# Nanobody variants against a Lachnospiraceae PadR-domain protein

The target is a transcription regulator PadR N-terminal domain-containing protein from Lachnospiraceae.

Target sequence: MKKAVIEMLILKLLSESDMYGYQITQEFKKRSNQQFTVLEGSMYPILYRLADMGCISFYEKKTGVRKTRVYYHIEKLGSERLEEMKEEFYHAVEVAGFLLESKEGECIGEPGAKLGGI

Starting nanobody, numbered sequentially along the chain: EVQLVESGGRLVRTGGSLRLSCAASGFTSGRYVVGWFRQAPGKEREVVAAILSAVGVPWHADFVKGRFTISRDNAKNTVYLQMNSLKPEDTAVYYCAARDAENVDRDYDYWGQGTQVTVSS

Predicted starting complex, target first:
Amino acid sequence: MKKAVIEMLILKLLSESDMYGYQITQEFKKRSNQQFTVLEGSMYPILYRLADMGCISFYEKKTGVRKTRVYYHIEKLGSERLEEMKEEFYHAVEVAGFLLESKEGECIGEPGAKLGGI
Amino acid sequence: EVQLVESGGRLVRTGGSLRLSCAASGFTSGRYVVGWFRQAPGKEREVVAAILSAVGVPWHADFVKGRFTISRDNAKNTVYLQMNSLKPEDTAVYYCAARDAENVDRDYDYWGQGTQVTVSS
């Protein structure tokens, strides 16, 4: 799965609650019924970029005597970007779905044309 | 080998300012968290602030917000803690520490020797 889609899905998960990095990977597995996994090497660079852009923030949370976790929190800018990314994604899927299933002479939006798969 | 060396701790008056430095060396990855901790006599060690060193994004504990600022100088591999509006309750040994940001729910792996900050009335 491409980095842009992973970025959107991370923002989606964080829009529901603050999460630590491992928790995010577990949520991807759980919600996809084990059909989607994100490697740490792919996920953390995206988290760092989102933080640098101001889309998310992080904080330390004490979880034991000398133990802490790094939690991530979606900011307002991140929520706005998430909505923009969702719109772009669904539009791209619609157009791509039509083009993949269309036949010679068909054009999206013409009488008799099929809409792309969503 | 990762090494952390704190400096800058001293005696200051209430309301004063002080800047602590943490010189870091031996990191093989840019994906680490550097934190400042403090421990007052008879108290548990507590995290004060942390920074995502790869991108310089800071975090501060609520009890120091608006008074302390963590920052990083990439050219010097040094993390700073600027402490303003100091109070006697800020008196403690301050420790610089580092951990891999990608590891879950664990102790900081590397610690400095600590530097004493004393705030007098």

All structures and effects on binding described here are computed, resting on a model's assessment of the interface rather than on measurement.

Trial 1. The mutation is V to I at position 104, in the binder's CDR3, where the valine rests against target Y20. It is predicted to weaken binding, so the starting design remains the parent, the best design so far and the basis for the next trial. The variant cannot be placed reliably on the target. Isoleucine is only one carbon larger, which suggests that extra hydrophobic bulk is unwelcome here.

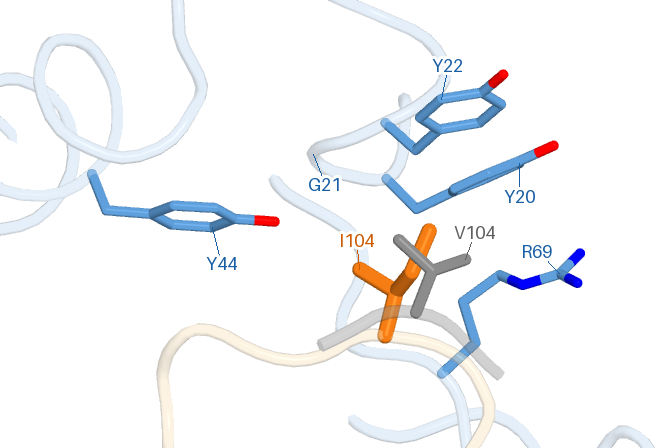
V to I at position 104 near target Y20, Y44 and R69, with the old side chain gray, the new one orange and target residues blue. Here and below, any dashes link polar atoms that lie close in one sampled model; the description keeps to bonds found in a majority of the models.

Trial 2. The same valine, lying against target Y20, changes from V to D at position 104. This is predicted to strengthen binding, and the variant becomes the parent. D104 hydrogen bonds to target Y44 and the backbone of G21, sits against Y44 and V70, and pairs its own backbone with that of V70. Elsewhere, binder A54 comes into contact with target Y48. A short carboxylate probably suits this site because it accepts hydrogen bonds that a valine side chain cannot.

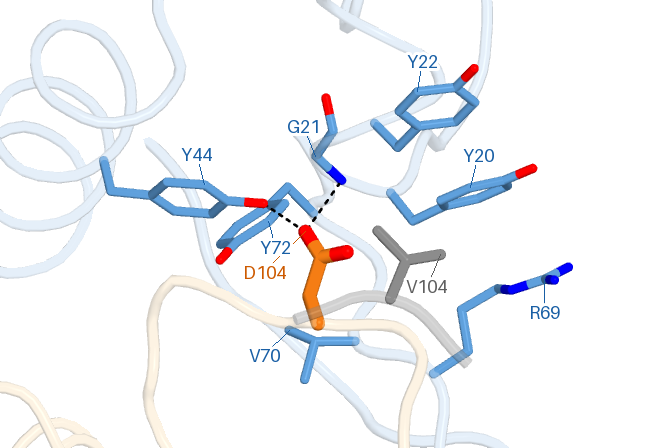
V to D at position 104, with target residues including G21, Y44 and V70.

Trial 3. In CDR2, P to N at position 58 replaces a proline that only grazes target F58. Binding is predicted to weaken greatly, and the parent is kept. No dependable bound structure emerges, and so light a contact does not explain the loss. Proline restricts the backbone, so it may hold its binder neighbours V57 and W59 in position against the target.

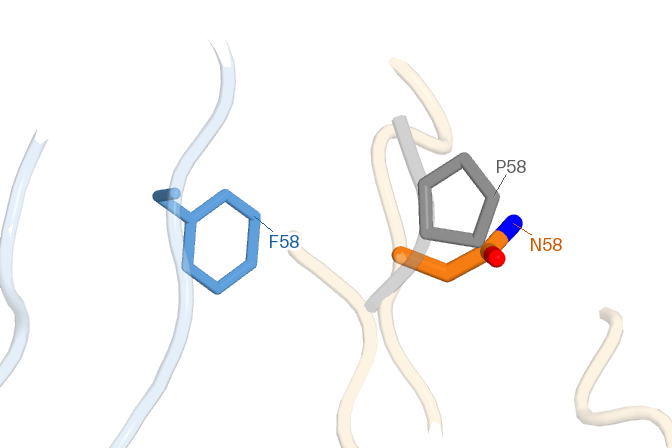
P to N at position 58, beside target F58.

Trial 4. V to L at position 57 alters a CDR2 residue nestled against target A51, in a helix, and F58, in a strand. The mutation is predicted to weaken binding sharply and is dropped. The model leaves the variant's placement uncertain. Both side chains are hydrophobic, so shape is the likely issue: leucine reaches farther and may not fit where the compact valine does.

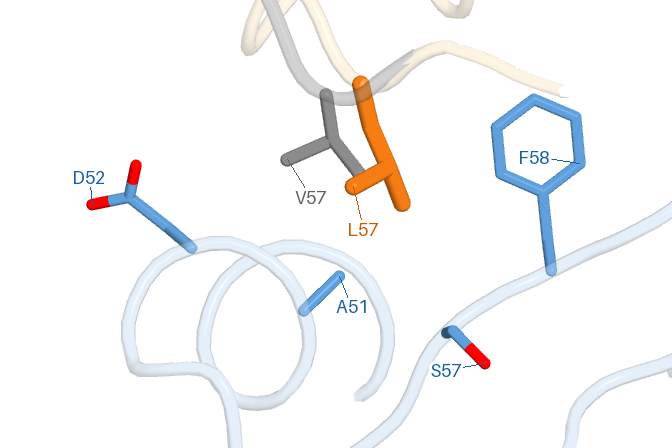
V to L at position 57, with target A51, D52, S57 and F58.

Trial 5. The mutation W to F at position 59 affects the CDR2 tryptophan that lies along target strand residues F58, Y59 and E60. Much weaker binding is predicted, so the tryptophan stays. The phenylalanine's contacts cannot be assigned with confidence. Its single ring presumably covers too little of the strand, even though it keeps the position aromatic.

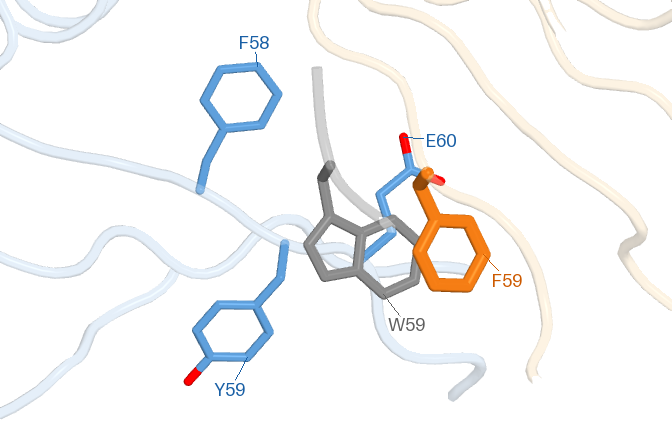
W to F at position 59, alongside target F58, Y59 and E60.

Trial 6. In CDR1, Y to F at position 32 removes the hydroxyl from a tyrosine that brushes target Y48. Binding is predicted to stay about the same, and the parent is retained. F32 has no consistent contact with the target, which suggests that the hydroxyl contributes little in this parent.

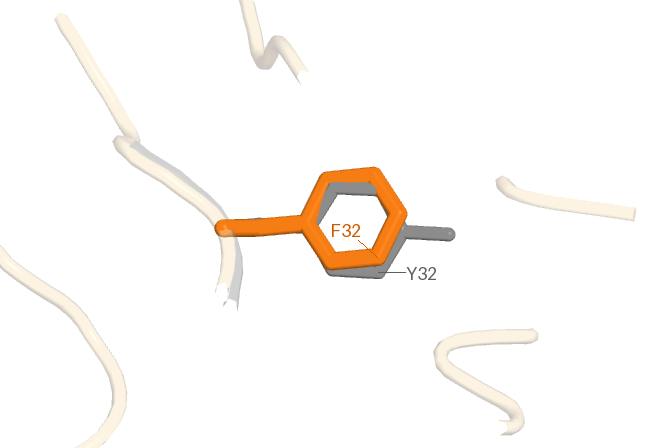
Y to F at position 32, with no target residue near enough to draw.

Trial 7. E to A at position 102 shortens a CDR3 residue that leans on target Y44. The change is predicted to strengthen binding and is carried forward. A102 still meets Y44, so that contact does not need the long acidic side chain. In the starting design the glutamate lies near target E40, making relief of repulsion between negative charges a plausible reason for the gain.

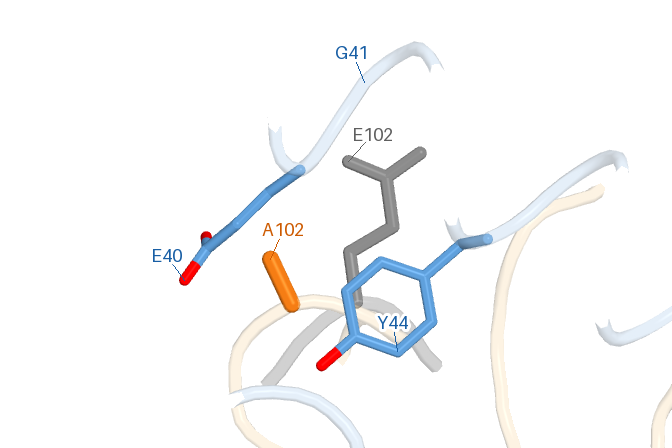
E to A at position 102, near target E40, G41 and Y44.

Trial 8. Farther along CDR3, D to L at position 107 replaces an aspartate in marginal contact with target loop residues R66 and K67. Predicted binding is essentially unchanged, and the mutation is not adopted. The leucine makes fuller contact with both residues. That added packing may merely offset the lost attraction between the aspartate and these basic side chains.

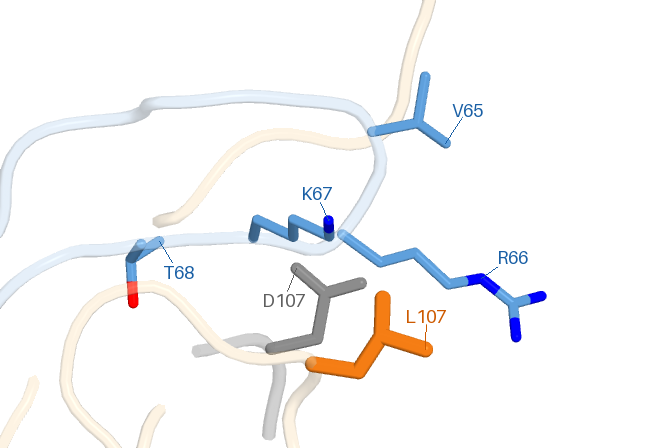
D to L at position 107, with target V65, R66, K67 and T68.

Trial 9. R to E at position 99 reverses the charge of a CDR3 residue that forms a salt bridge with target E60 and a hydrogen bond with target T68. This is predicted to weaken binding severely, and the parent keeps its arginine. The model finds no convincing arrangement for the complex. Glutamate would be expected to break the salt bridge and set a negative charge opposite E60, while probably being too short to reach T68.

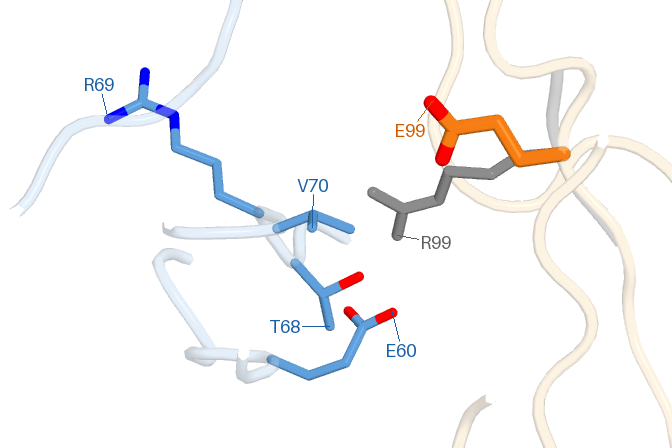
R to E at position 99, overlaid on the parent's pose, with target E60, T68, R69 and V70.

Trial 10. The mutation is A to L at position 101 in CDR3. The alanine sits against target Y44 and Y48, and its backbone hydrogen bonds to Y44. Leucine is predicted to weaken binding and is set aside. It still touches both tyrosines, but the hydrogen bond is gone. The larger side chain may push the binder's backbone away from the target helix.

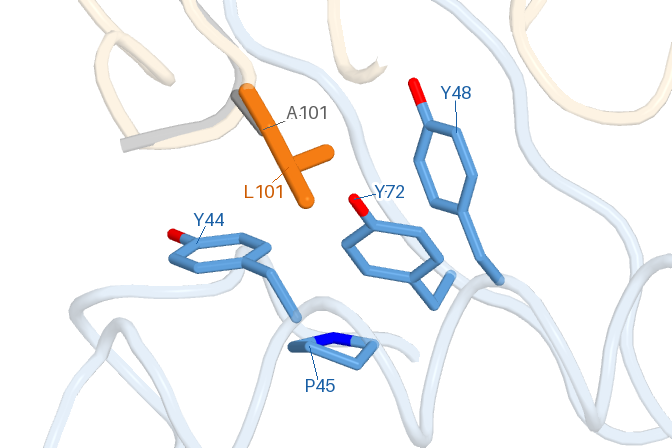
A to L at position 101, among target Y44, P45, Y48 and Y72.

Trial 11. In CDR2, L to M at position 52 changes a residue in contact with the target's aromatic Y48 and F58. Weaker binding is predicted, leaving the parent as it is. Methionine reaches the same partners, but binder R99 loses its hydrogen bond to target T68. The flexible, unbranched chain may fill this space less snugly, although the contacts do not show how that would affect R99.

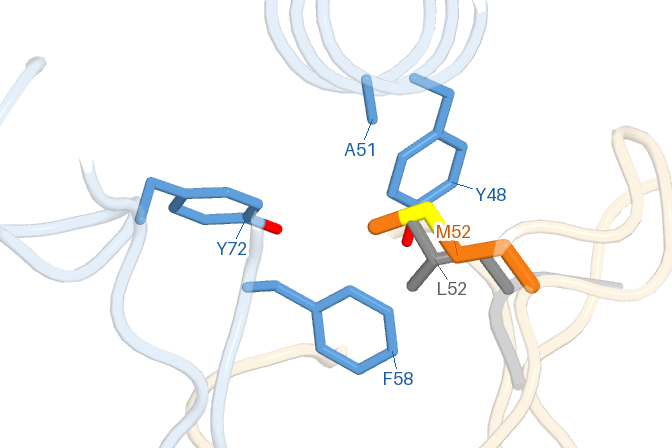
L to M at position 52, with target Y48, A51, F58 and Y72.

Trial 12. A to R at position 101 replaces the alanine that touches target Y44 and Y48 and bonds to Y44 through its backbone. The mutation is predicted to weaken binding and is not kept. Arginine retains only a glancing contact with Y44, and binder D104 also loses its hydrogen bond to that tyrosine. Together with the leucine result, this suggests that a small residue here lets CDR3 settle close to the helix.

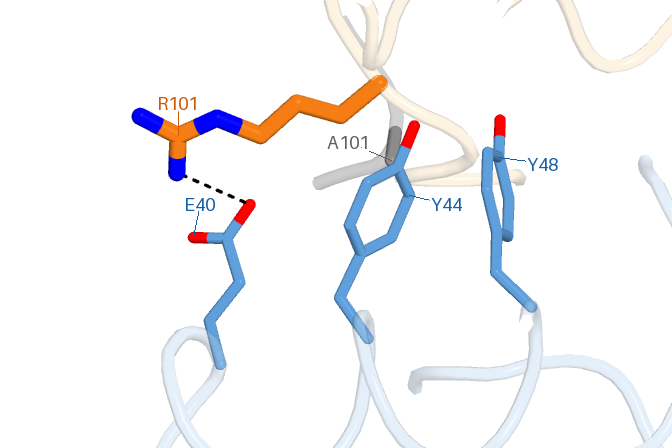
A to R at position 101, near target E40, Y44 and Y48.

Trial 13. D to W at position 104 exchanges the aspartate that lies against target Y44 and V70 and hydrogen bonds to Y44 and the backbones of G21 and V70. Binding is predicted to become far weaker, so the aspartate remains. There is no trustworthy bound model of the variant. Tryptophan cannot accept hydrogen bonds as a carboxylate does and is probably too large, consistent with the result for isoleucine.

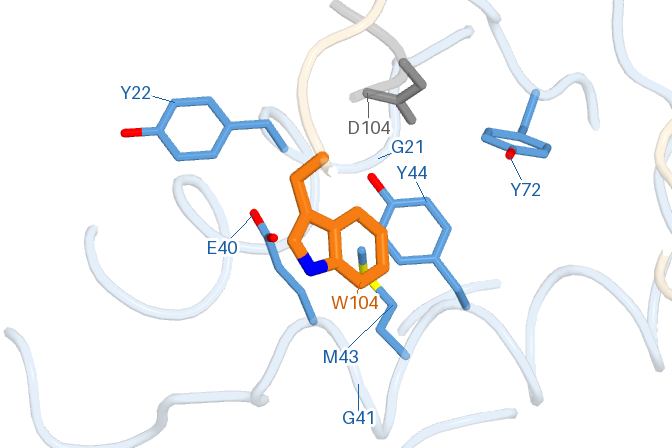
D to W at position 104, overlaid on the parent's pose, with target residues including G21, Y22 and Y44.

Trial 14. In CDR2, V to N at position 55 changes a valine resting on target helix residues Y48 and D52. A large weakening of binding is predicted, and the parent stands. Where the variant would sit is unresolved. Asparagine is similar in size but polar, so it may give up hydrophobic contact with Y48 and shed water without finding compensating hydrogen bonds.

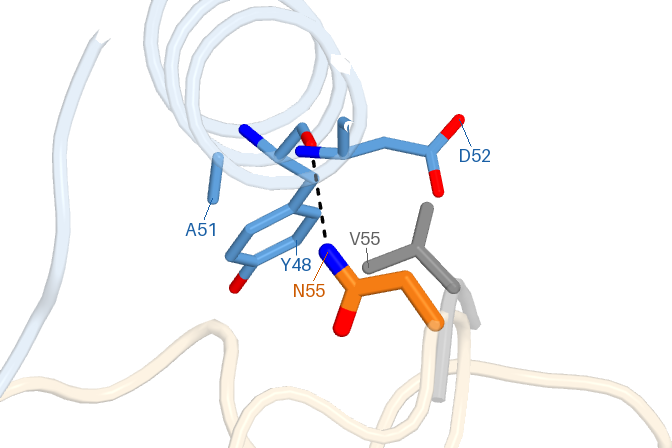
V to N at position 55, with target Y48, A51 and D52.

Trial 15. V to R at position 57 puts a long, charged residue in place of the valine that meets target A51 and F58. It is predicted to weaken binding greatly and is discarded. The complex is too uncertain to show whether arginine could pair with nearby target D52. Since leucine also fares badly, limited room is the simplest reading, with burial of a charge a possible added cost.

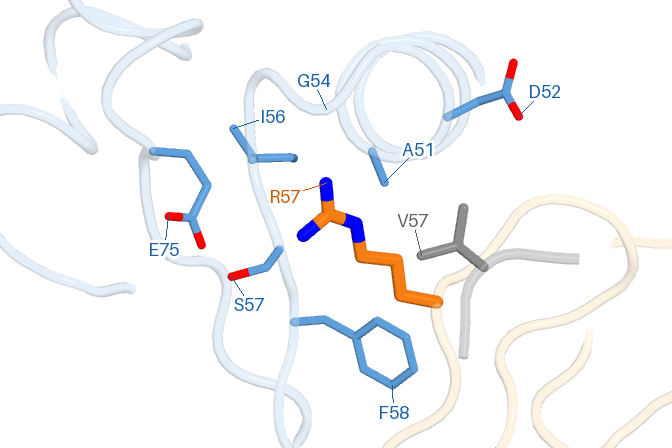
V to R at position 57, with target residues including A51, D52 and F58.

Trial 16. In CDR1, R to F at position 31 replaces an arginine that only skims target G41 and Y48. This is predicted to strengthen binding greatly, and the variant becomes the parent. F31 lies against target P45 and Y48. The backbone of binder Y32 gains a hydrogen bond to Y48, and binder R106 gains a backbone-to-backbone hydrogen bond with target T68. The phenyl ring likely matches the proline and tyrosine rings better than a flexible, charged chain does, and may help seat the rest of the binder.

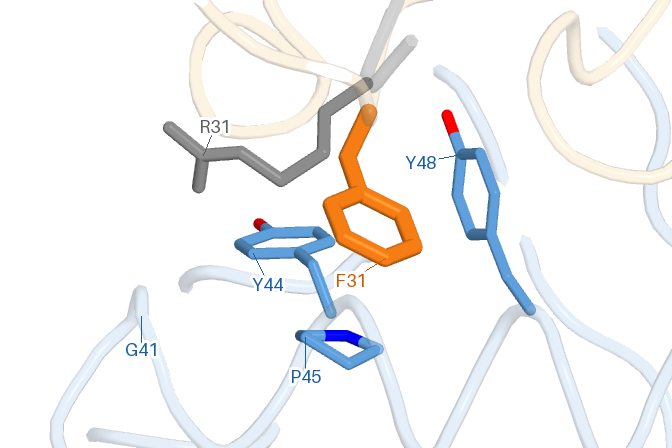
R to F at position 31, with target G41, Y44, P45 and Y48.

Trial 17. L to E at position 52 introduces an acid where the CDR2 leucine contacts target Y48 and F58. Binding is predicted to weaken sharply, and the leucine is retained. The model cannot settle on a placement for this variant. Burying a carboxylate against aromatic rings is probably costly, which would explain why glutamate fares worse than the nonpolar methionine.

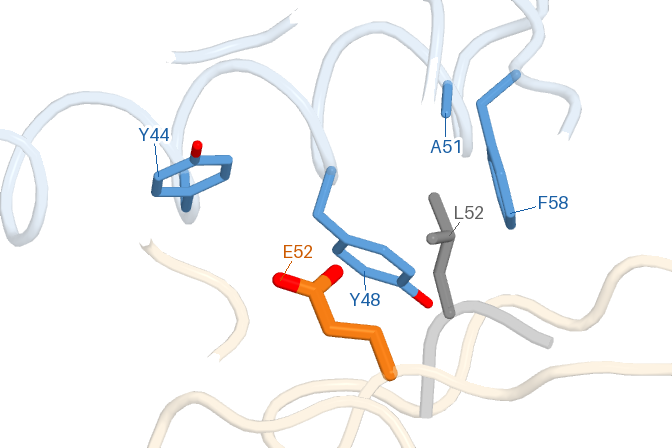
L to E at position 52, with target Y44, Y48, A51 and F58.

The best design overall comes from trial 16. It carries R to F at position 31, E to A at position 102 and V to D at position 104. It is predicted to bind far more strongly than the starting design, and its interface is modelled with confidence.

Final sequence: EVQLVESGGRLVRTGGSLRLSCAASGFTSGFYVVGWFRQAPGKEREVVAAILSAVGVPWHADFVKGRFTISRDNAKNTVYLQMNSLKPEDTAVYYCAARDAANDDRDYDYWGQGTQVTVSS

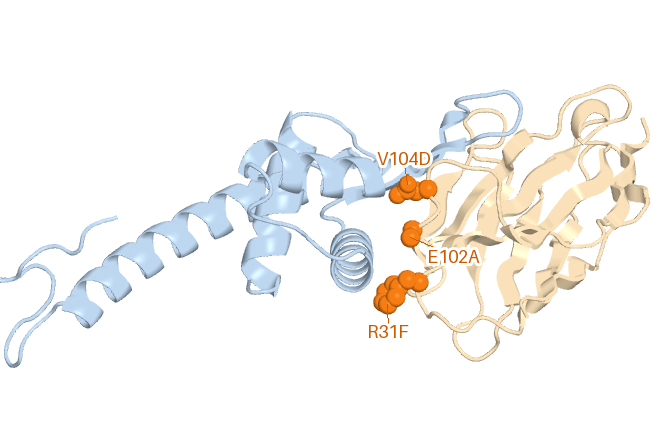
The whole final complex, with the target pale blue, the binder pale orange and the side chains that differ from the start as orange spheres.

Against this target, the predictions favor closely fitted hydrophobic side chains over the helix bearing P45, Y48 and A51 and the strand bearing F58. On the binder, that means phenylalanine at 31, leucine at 52, compact valines at 55 and 57, and tryptophan at 59, with proline at 58 as a likely backbone support.

In CDR3, they favor small residues at 101 and 102, next to target Y44, and charged residues where partners are available. Aspartate at 104 hydrogen bonds to target Y44 and the backbones of G21 and Y22, while arginine at 99 engages target E60 and T68. The final model also has salt bridges from binder E44 to target K62 and from binder D105 to target R69, and a hydrogen bond from binder Y108 to target E60, though no trial tests these. The mutations tried at binder positions 32 and 107 make little predicted difference.

The predictions argue against larger side chains at binder positions 57 and 101, hydrophobic bulk at 104, a smaller ring at 59, methionine at 52, asparagine at 55 or 58, and a negative charge at 52, 99 or 102.